The target was a FecR domain-containing protein from Sphingosinicellaceae, possibly a single domain of it. Its site consisted of two strands and the adjoining loops at the C-terminal end of the sequence.

Target sequence: MASGPGLAGIATVKRVTGSAAIERNKKPLPVVAGTKLETGDLLSTGKDGRISVTFIDDSRFSVGPGSRIRLTRFDFDDATHKGTSNTQVEKGALAVVSGQIAHENPKGMTVQTPTSVLGVRGTRFVVTVK

Starting minibinder: MIYDIEIIVFPDKSEPTPLFIQLLDVEELEVEPSDGSEYLPPDELDPNPTLIFTVPPDKPGILRLRVRVRPRQ

Co-folded model of the target and the binder:
């Protein structure tokens, strides 16, 4: 059985406060700093919860209270800085600091809500869905 | 079903920041862009229209949407 760095995940949890959960294939993951995330993971927070995450392209997410966020797609080539990412905000608040994917391609990083797909070039933004 | 969506964009200091929004199955849309921002409304003939909200470089811009989506089974 081969092991390699390609199984290291797409992001790392930096901080968790309050009520939070992380699920993969409907099974719980440790909700602590250092947890490695993969495409498809679901992040959720209670009314006092927050999760901070750093991705391999150096983008950063802050998941606010009362949120449900899914990491639906993340592909990134560290050698070329090309990639795509999509994140679903089902409810709550997501703050984003853009990383190398968005810097390389203005529409490469998207955030999806129940009603819309958002593309923002190379900046910092907050999306709230109620 | 009605959703309230708020987007705050913190621009870079040197150039306007566009936000592209593709709408999905929207029946009714109310849009409130902040002062000083530009808003290009969606083309009503496009079944999945895109609007553009552009924030000038001098301050954060706020876009508020109230969206009614079409009912489903």
């Amino acid at each position: 059985m081969a092991s390699g760095p390609g199984l290291a995940g797409i992001a790392t949890v930096k901080r968790v406060t309050g009520s939070a959960a992380i699920e993969r294939n409907k099974k719980p993951l440790p909700v602590v700093a250092g947890t490695k995330l993969e495409t498809g993971d679901l992040l959720s927070t209670g009314k006092d919860g927050r999760i901070s995450v750093t991705f391999i392209d150096d983008s950063r997410f802050s998941v606010g209270p009362g949120s449900r966020i899914r990491l639906t797609r993340f592909d990134f080539d560290d050698a070329t800085h090309k990639g795509t990412s999509n994140t679903q905000v089902e409810k709550g608040a997501l703050a984003v600091v853009s990383g190398q994917i968005a810097h390389e391609n203005p529409k490469g990083m998207t955030v999806q809500t129940p009603t819309s797909v958002l593309g923002v070039r190379g900046t910092r933004f907050v999306v709230t869905v109620k | 079903m009605i959703y309230d969506i708020e987007i705050i964009v913190f621009p870079d200091k040197s150039e306007p920041t566009p936000l592209f929004i593709q709408l999905l199955d929207v029946e009714e849309l109310e849009v409130e862009p902040s002062d000083g921002s530009e808003y290009l409304p969606p083309d009503e003939l496009d079944p999945n229209p895109t609007l553009i909200f552009t924030v000038p470089p001098d301050k954060p811009g706020i876009l508020r949407l109230r969206v009614r989506v079409r009912p489903r089974q």

The binder's strand 1 paired through backbone hydrogen bonds with target R124, V126, T128 and K130, while its strand 2 paired with target V117 and G119. Throughout, residues numbered above 100 belong to the target, and all replacements are in the 73-residue binder. All structures and effects here came from computational prediction, and real binding may differ.

Each design was compared with the baseline, the best sequence up to that point. Y3→K, in strand 1, was predicted to diminish binding. Tyrosine had rested against target P114 and T115, whereas lysine reached only T115. A flexible, charged chain was probably a poor substitute for a flat ring against proline.

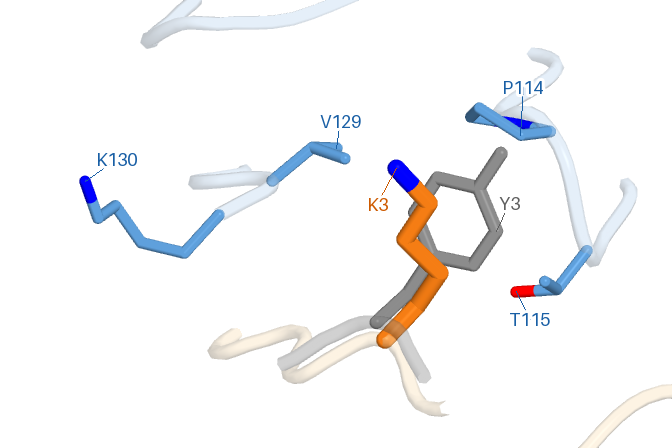
Y3→K near target P114 and T115, with the old side chain in gray, the new one in orange and target residues in blue. These views use one predicted model apiece and draw its polar contacts as dashes; the discussion ignores those that don't recur across predictions.

Combining I2→N in the opening loop with Y3→A, I5→L and I7→L in strand 1 was predicted to diminish binding sharply. Y3, I5 and I7 had supplied packing against target P114, T115, L118 and V127. The new complex could not be modelled reliably, so no single lost contact could be blamed.

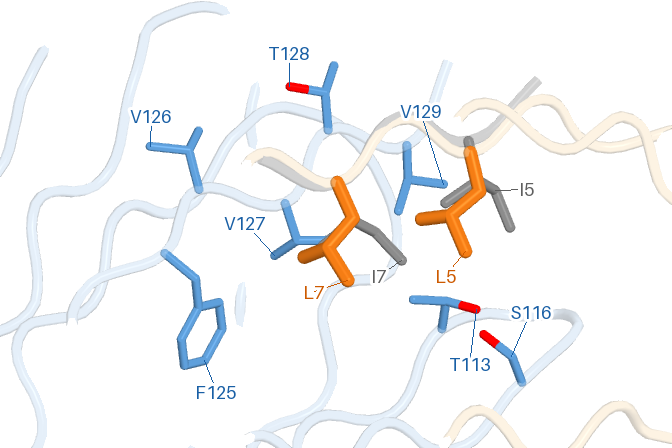
I5→L and I7→L beside target T113, S116 and F125 to V129.

P18→R, in strand 2, was predicted to boost binding and entered the baseline. Both residues only grazed target G119 and R121, so the contacts did not explain the gain. Removing proline may have helped by freeing a backbone NH for strand pairing, and later models did show a backbone hydrogen bond between R18 and target R121.

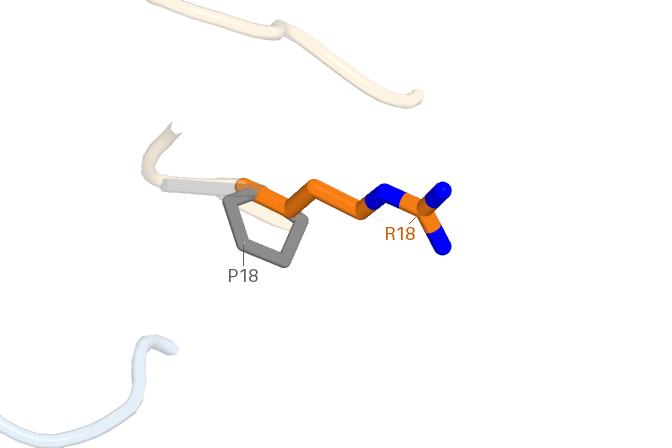
P18→R, with no target residue close enough to be drawn.

With L23→F, also in strand 2, predicted binding was essentially unchanged. The ring settled against target S116, which leucine had only brushed, but this contact was not enough to displace the baseline.

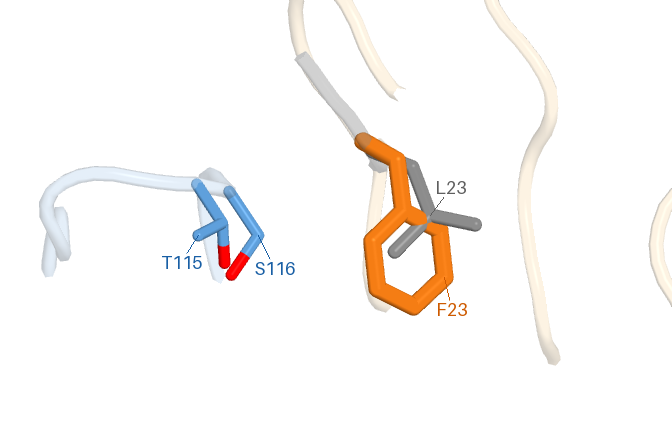
L23→F beside target T115 and S116.

A steep drop in binding was predicted for D4→S, I7→L and V9→Q in strand 1 together with L19→I in strand 2. In the baseline, I7 had leaned on target L118 and L19 on target V120, while D4 paired with K130. The variant had no dependable binding pose, leaving the cause unresolved.

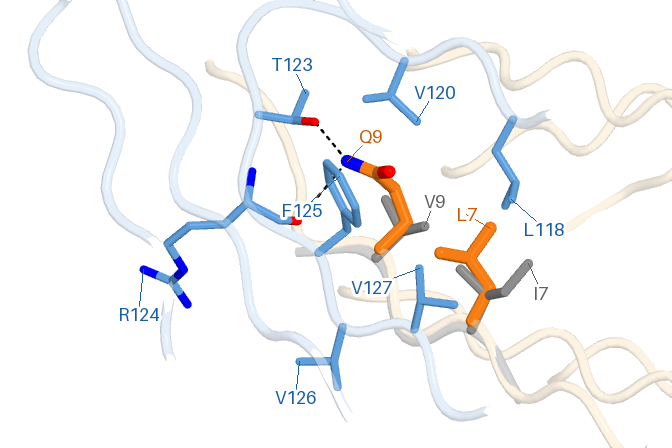
V9→Q and I7→L near target L118, V120 and T123 to V127.

The loop replacements D12→S and L24→T, joined by I21→W in strand 2 and V69→S in strand 6, were predicted to diminish binding. Tryptophan still met target L118. T24 kept the backbone bond to target T115 but lost leucine's packing along T115 to V117, and S69 scarcely reached T115. Thinner coverage of this stretch may have outweighed new contacts from binder R18 and L19.

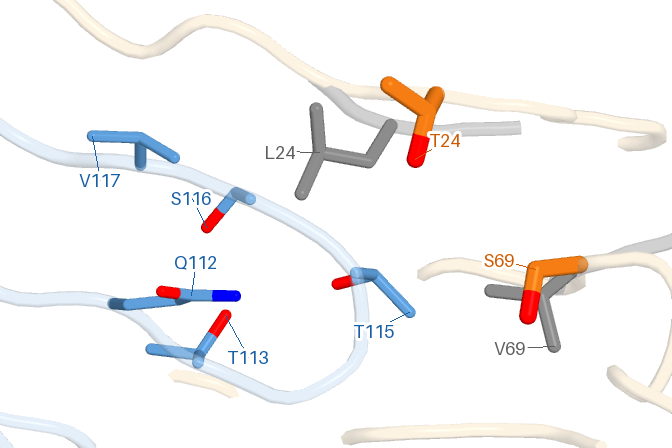
L24→T and V69→S near target Q112, T113 and T115 to V117.

F20→T, I21→V and L23→F in strand 2, with V26→I in the following loop, were predicted to boost binding, and all were carried forward. T20 kept the strand pairing with target G119 and added a hydrogen bond to its backbone. V21 still lay against target L118, F23 covered S116, and I26 remained peripheral. Threonine and valine both suit β-strands, but the credit belonged to the set, especially as L23→F alone had been neutral.

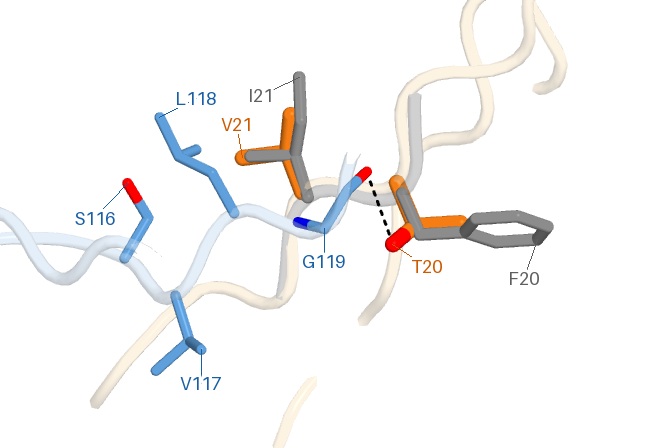
F20→T and I21→V along target S116 to G119.

V69→P, in strand 6, left predicted binding about level and was not retained. Proline packed against target T115 as valine had, suggesting that either compact nonpolar side chain could serve there.

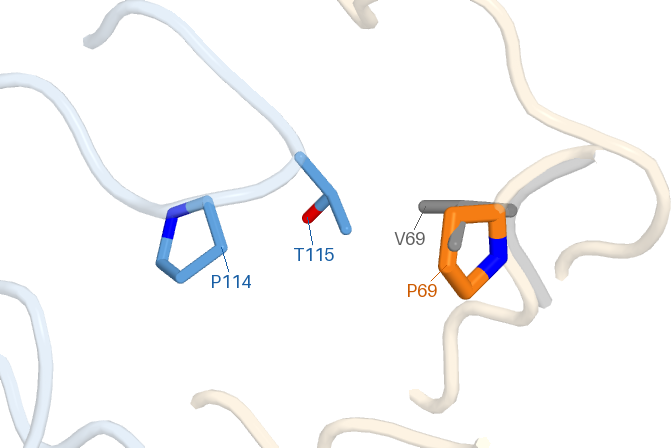
V69→P near target P114 and T115.

A design carrying D4→L and F10→D in strand 1, T20→H in strand 2 and L24→Y in the loop was predicted to diminish binding greatly. Backbone pairing survived at every replaced position. However, H20 lacked threonine's extra bond to target G119, and Y24 no longer packed on target Q112 or T115. D10 still met target R124, but put a charge where an aromatic ring had been. Any of these could have contributed.

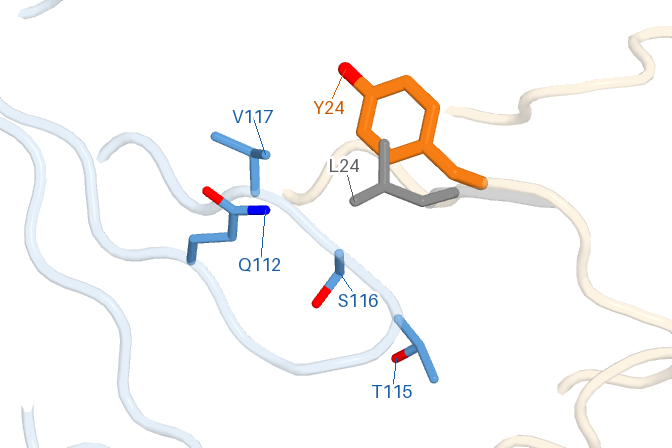
L24→Y beside target Q112 and T115 to V117.

Weaker binding was predicted for Y3→L in strand 1. Leucine touched target P114 and T115 just as tyrosine had, so the contacts alone gave no explanation. Taken with the lysine result, this suggested that the position favored a broad aromatic surface.

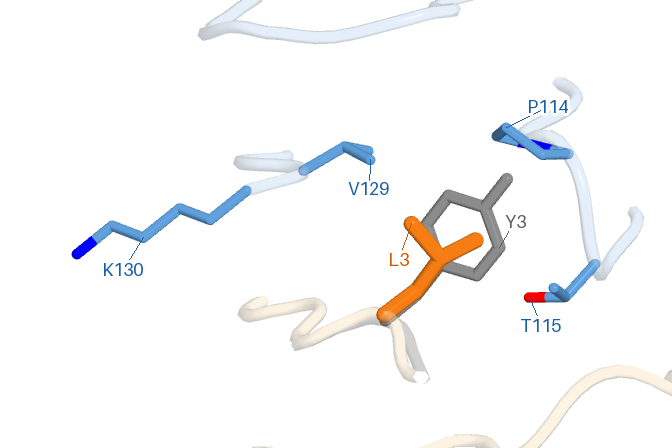
Y3→L near target P114, T115, V129 and K130.

On its own, V9→Q in strand 1 was predicted to diminish binding severely. Both residues made only glancing contact with target R124 and F125, and binder F10 and L19 even gained packing on F125, so the contacts did not account for the loss. A polar amide may have been ill suited to this nonpolar neighborhood. It may also have hurt the earlier design that contained it.

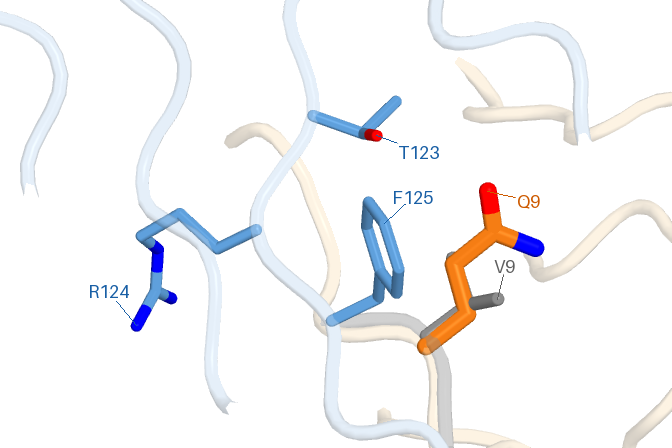
V9→Q beside target T123, R124 and F125.

I5→V and E6→P in strand 1, I26→M in the loop and V69→T in strand 6 together lowered predicted binding. Positions 5 and 69 gave up their packing on target T115, and M26 had no lasting contact. P6 packed on target T128 and kept a backbone bond, although proline cannot donate one and generally disfavors strands.

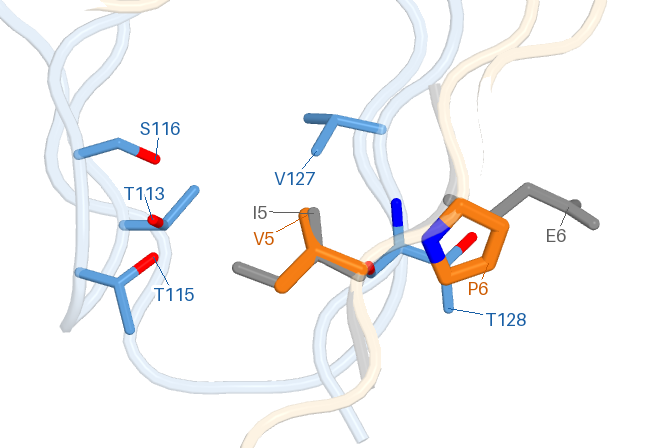
I5→V and E6→P near target T113, T115, S116, V127 and T128.

I52→R, in strand 5, made no appreciable difference to predicted binding, and the baseline stood. Neither residue had a persistent contact with the target, so the added charge had no evident partner there.

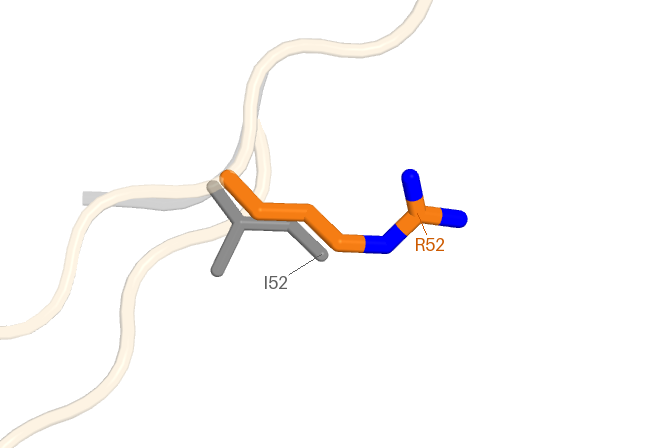
I52→R, with no target residue close enough to be drawn.

For the loop replacement P56→E, binding was predicted to stay much the same, and proline was kept. This position also lay outside the interface, both before and after.

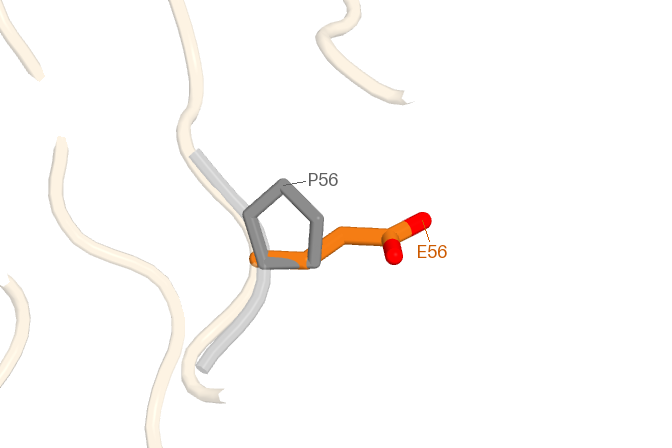
P56→E, with no target residue close enough to be drawn.

V9→L in strand 1, L24→N and D43→N in loops, and V69→P in strand 6 were predicted to boost binding and formed the new baseline. L9 stayed nonpolar and now brushed target V120, while neighboring F10 gained packing on target V126. N24 traded some of leucine's packing for a hydrogen bond to the backbone of target P114, a role that suits a short amide. N43 and P69 made no sustained target contact, and T20 lost its extra bond. Positions 9 and 24 were the likeliest contributors, though neither replacement was tested alone.

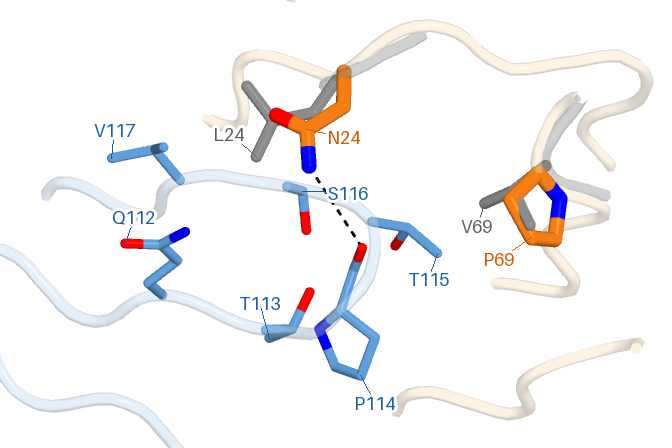
L24→N and V69→P along target Q112 to V117.

F10→I in strand 1 and F23→Y in strand 2, with E15→R and N24→I in loops, were predicted to diminish binding. I10 lost packing on target F125 and V126, and Y23 only skimmed S116. Reversing the charge at position 15 removed a salt bridge to target R121. I24 packed more widely but could not make asparagine's bond to target P114, and the return of T20's extra bond did not make up for the losses.

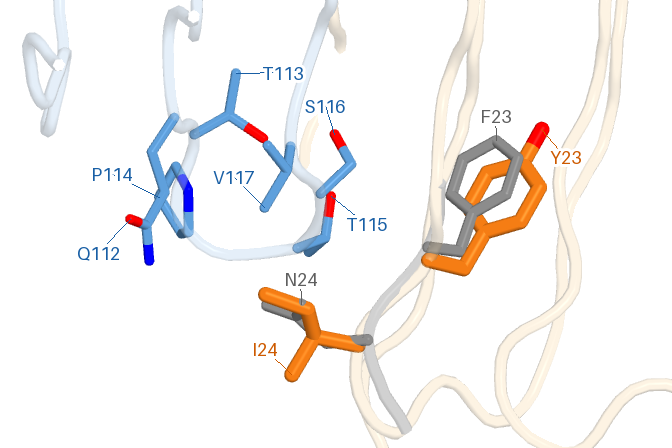
N24→I and F23→Y along target Q112 to V117.

Predicted binding fell with F23→H in strand 2. Histidine formed a hydrogen bond to target S116 in place of phenylalanine's packing, while adjacent N24 lost its bond to target P114 and its packing on T115. Since leucine and phenylalanine had performed alike, nonpolar cover here seemed more useful than a polar partner for the serine.

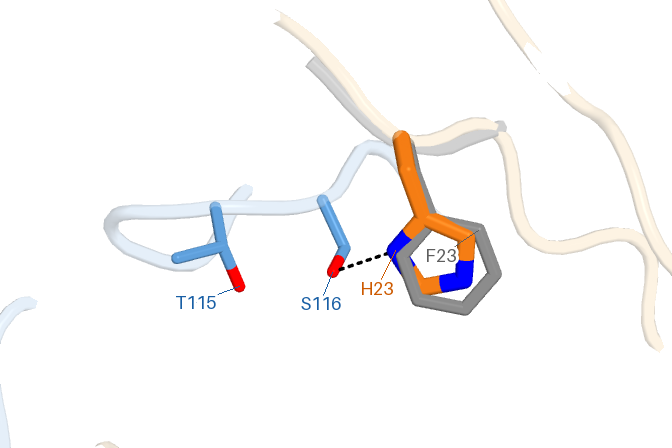
F23→H beside target T115 and S116.

The loop replacement D12→N was predicted to be roughly neutral and was not adopted. Aspartate's faint contact with target T123 disappeared. Binder I8, F10 and T17 gained contacts while R18 lost its backbone bond to target R121, shifts that may have offset one another.

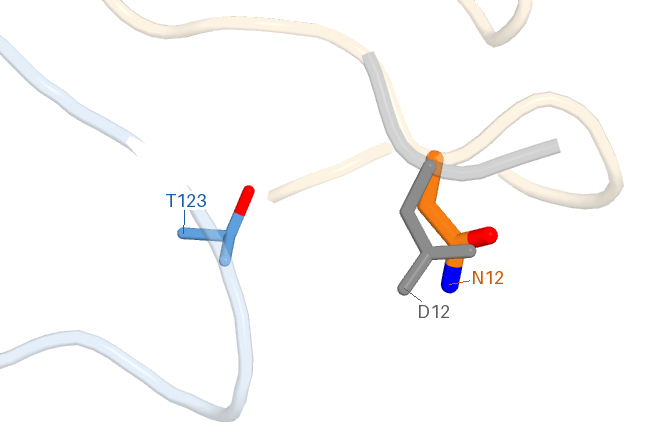
D12→N near target T123.

D4→Y, in strand 1, had little effect on predicted binding, so aspartate stayed. Both residues paired with target K130 through the backbone, which probably explained the tolerance for such different side chains. Binder N24 lost its bond to target P114 without an evident penalty.

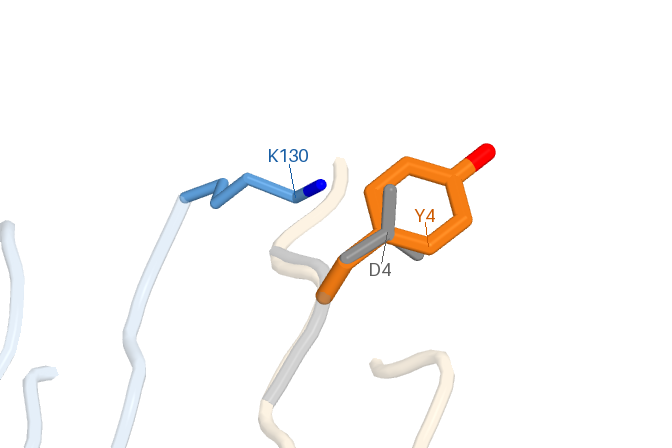
D4→Y beside target K130.

The best design overall carried V9→L, P18→R, F20→T, I21→V, L23→F, L24→N, V26→I, D43→N and V69→P. It was predicted to bind far better than the starting minibinder, and its interface was modelled with confidence.

Final sequence: MIYDIEIILFPDKSEPTRLTVQFNDIEELEVEPSDGSEYLPPNELDPNPTLIFTVPPDKPGILRLRVRPRPRQ

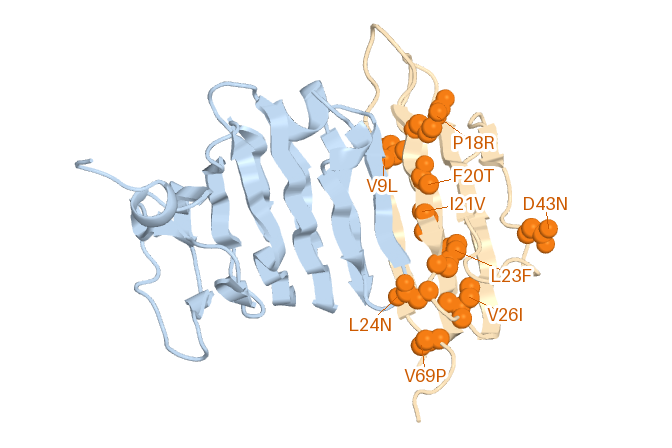
The final complex, with the target in pale blue, the binder in pale orange and side chains that differ from the start as orange spheres.

For this target, the predictions favored a binder that paired with both strands of the site. Binder positions 4, 6, 8 and 10 bonded to the backbone of target K130, T128, V126 and R124, and positions 18, 20, 22 and 24 to that of R121, G119, V117 and T115. The clearest side-chain preferences, from single replacements, were tyrosine at 3, a nonpolar residue at 9, arginine over proline at 18, and a nonpolar residue at 23.

The best model also used branched hydrophobic residues at 5, 7, 21 and 67, phenylalanine at 10, glutamate at 15 opposite target R121, threonine at 20 and asparagine at 24, though none of these was tested in isolation. Positions 4, 12, 52, 56 and 69 each tolerated the single replacement tried there. The predictions argued against lysine or leucine at 3, histidine at 23 and especially glutamine at 9, and more tentatively against thinning the packing around target T115.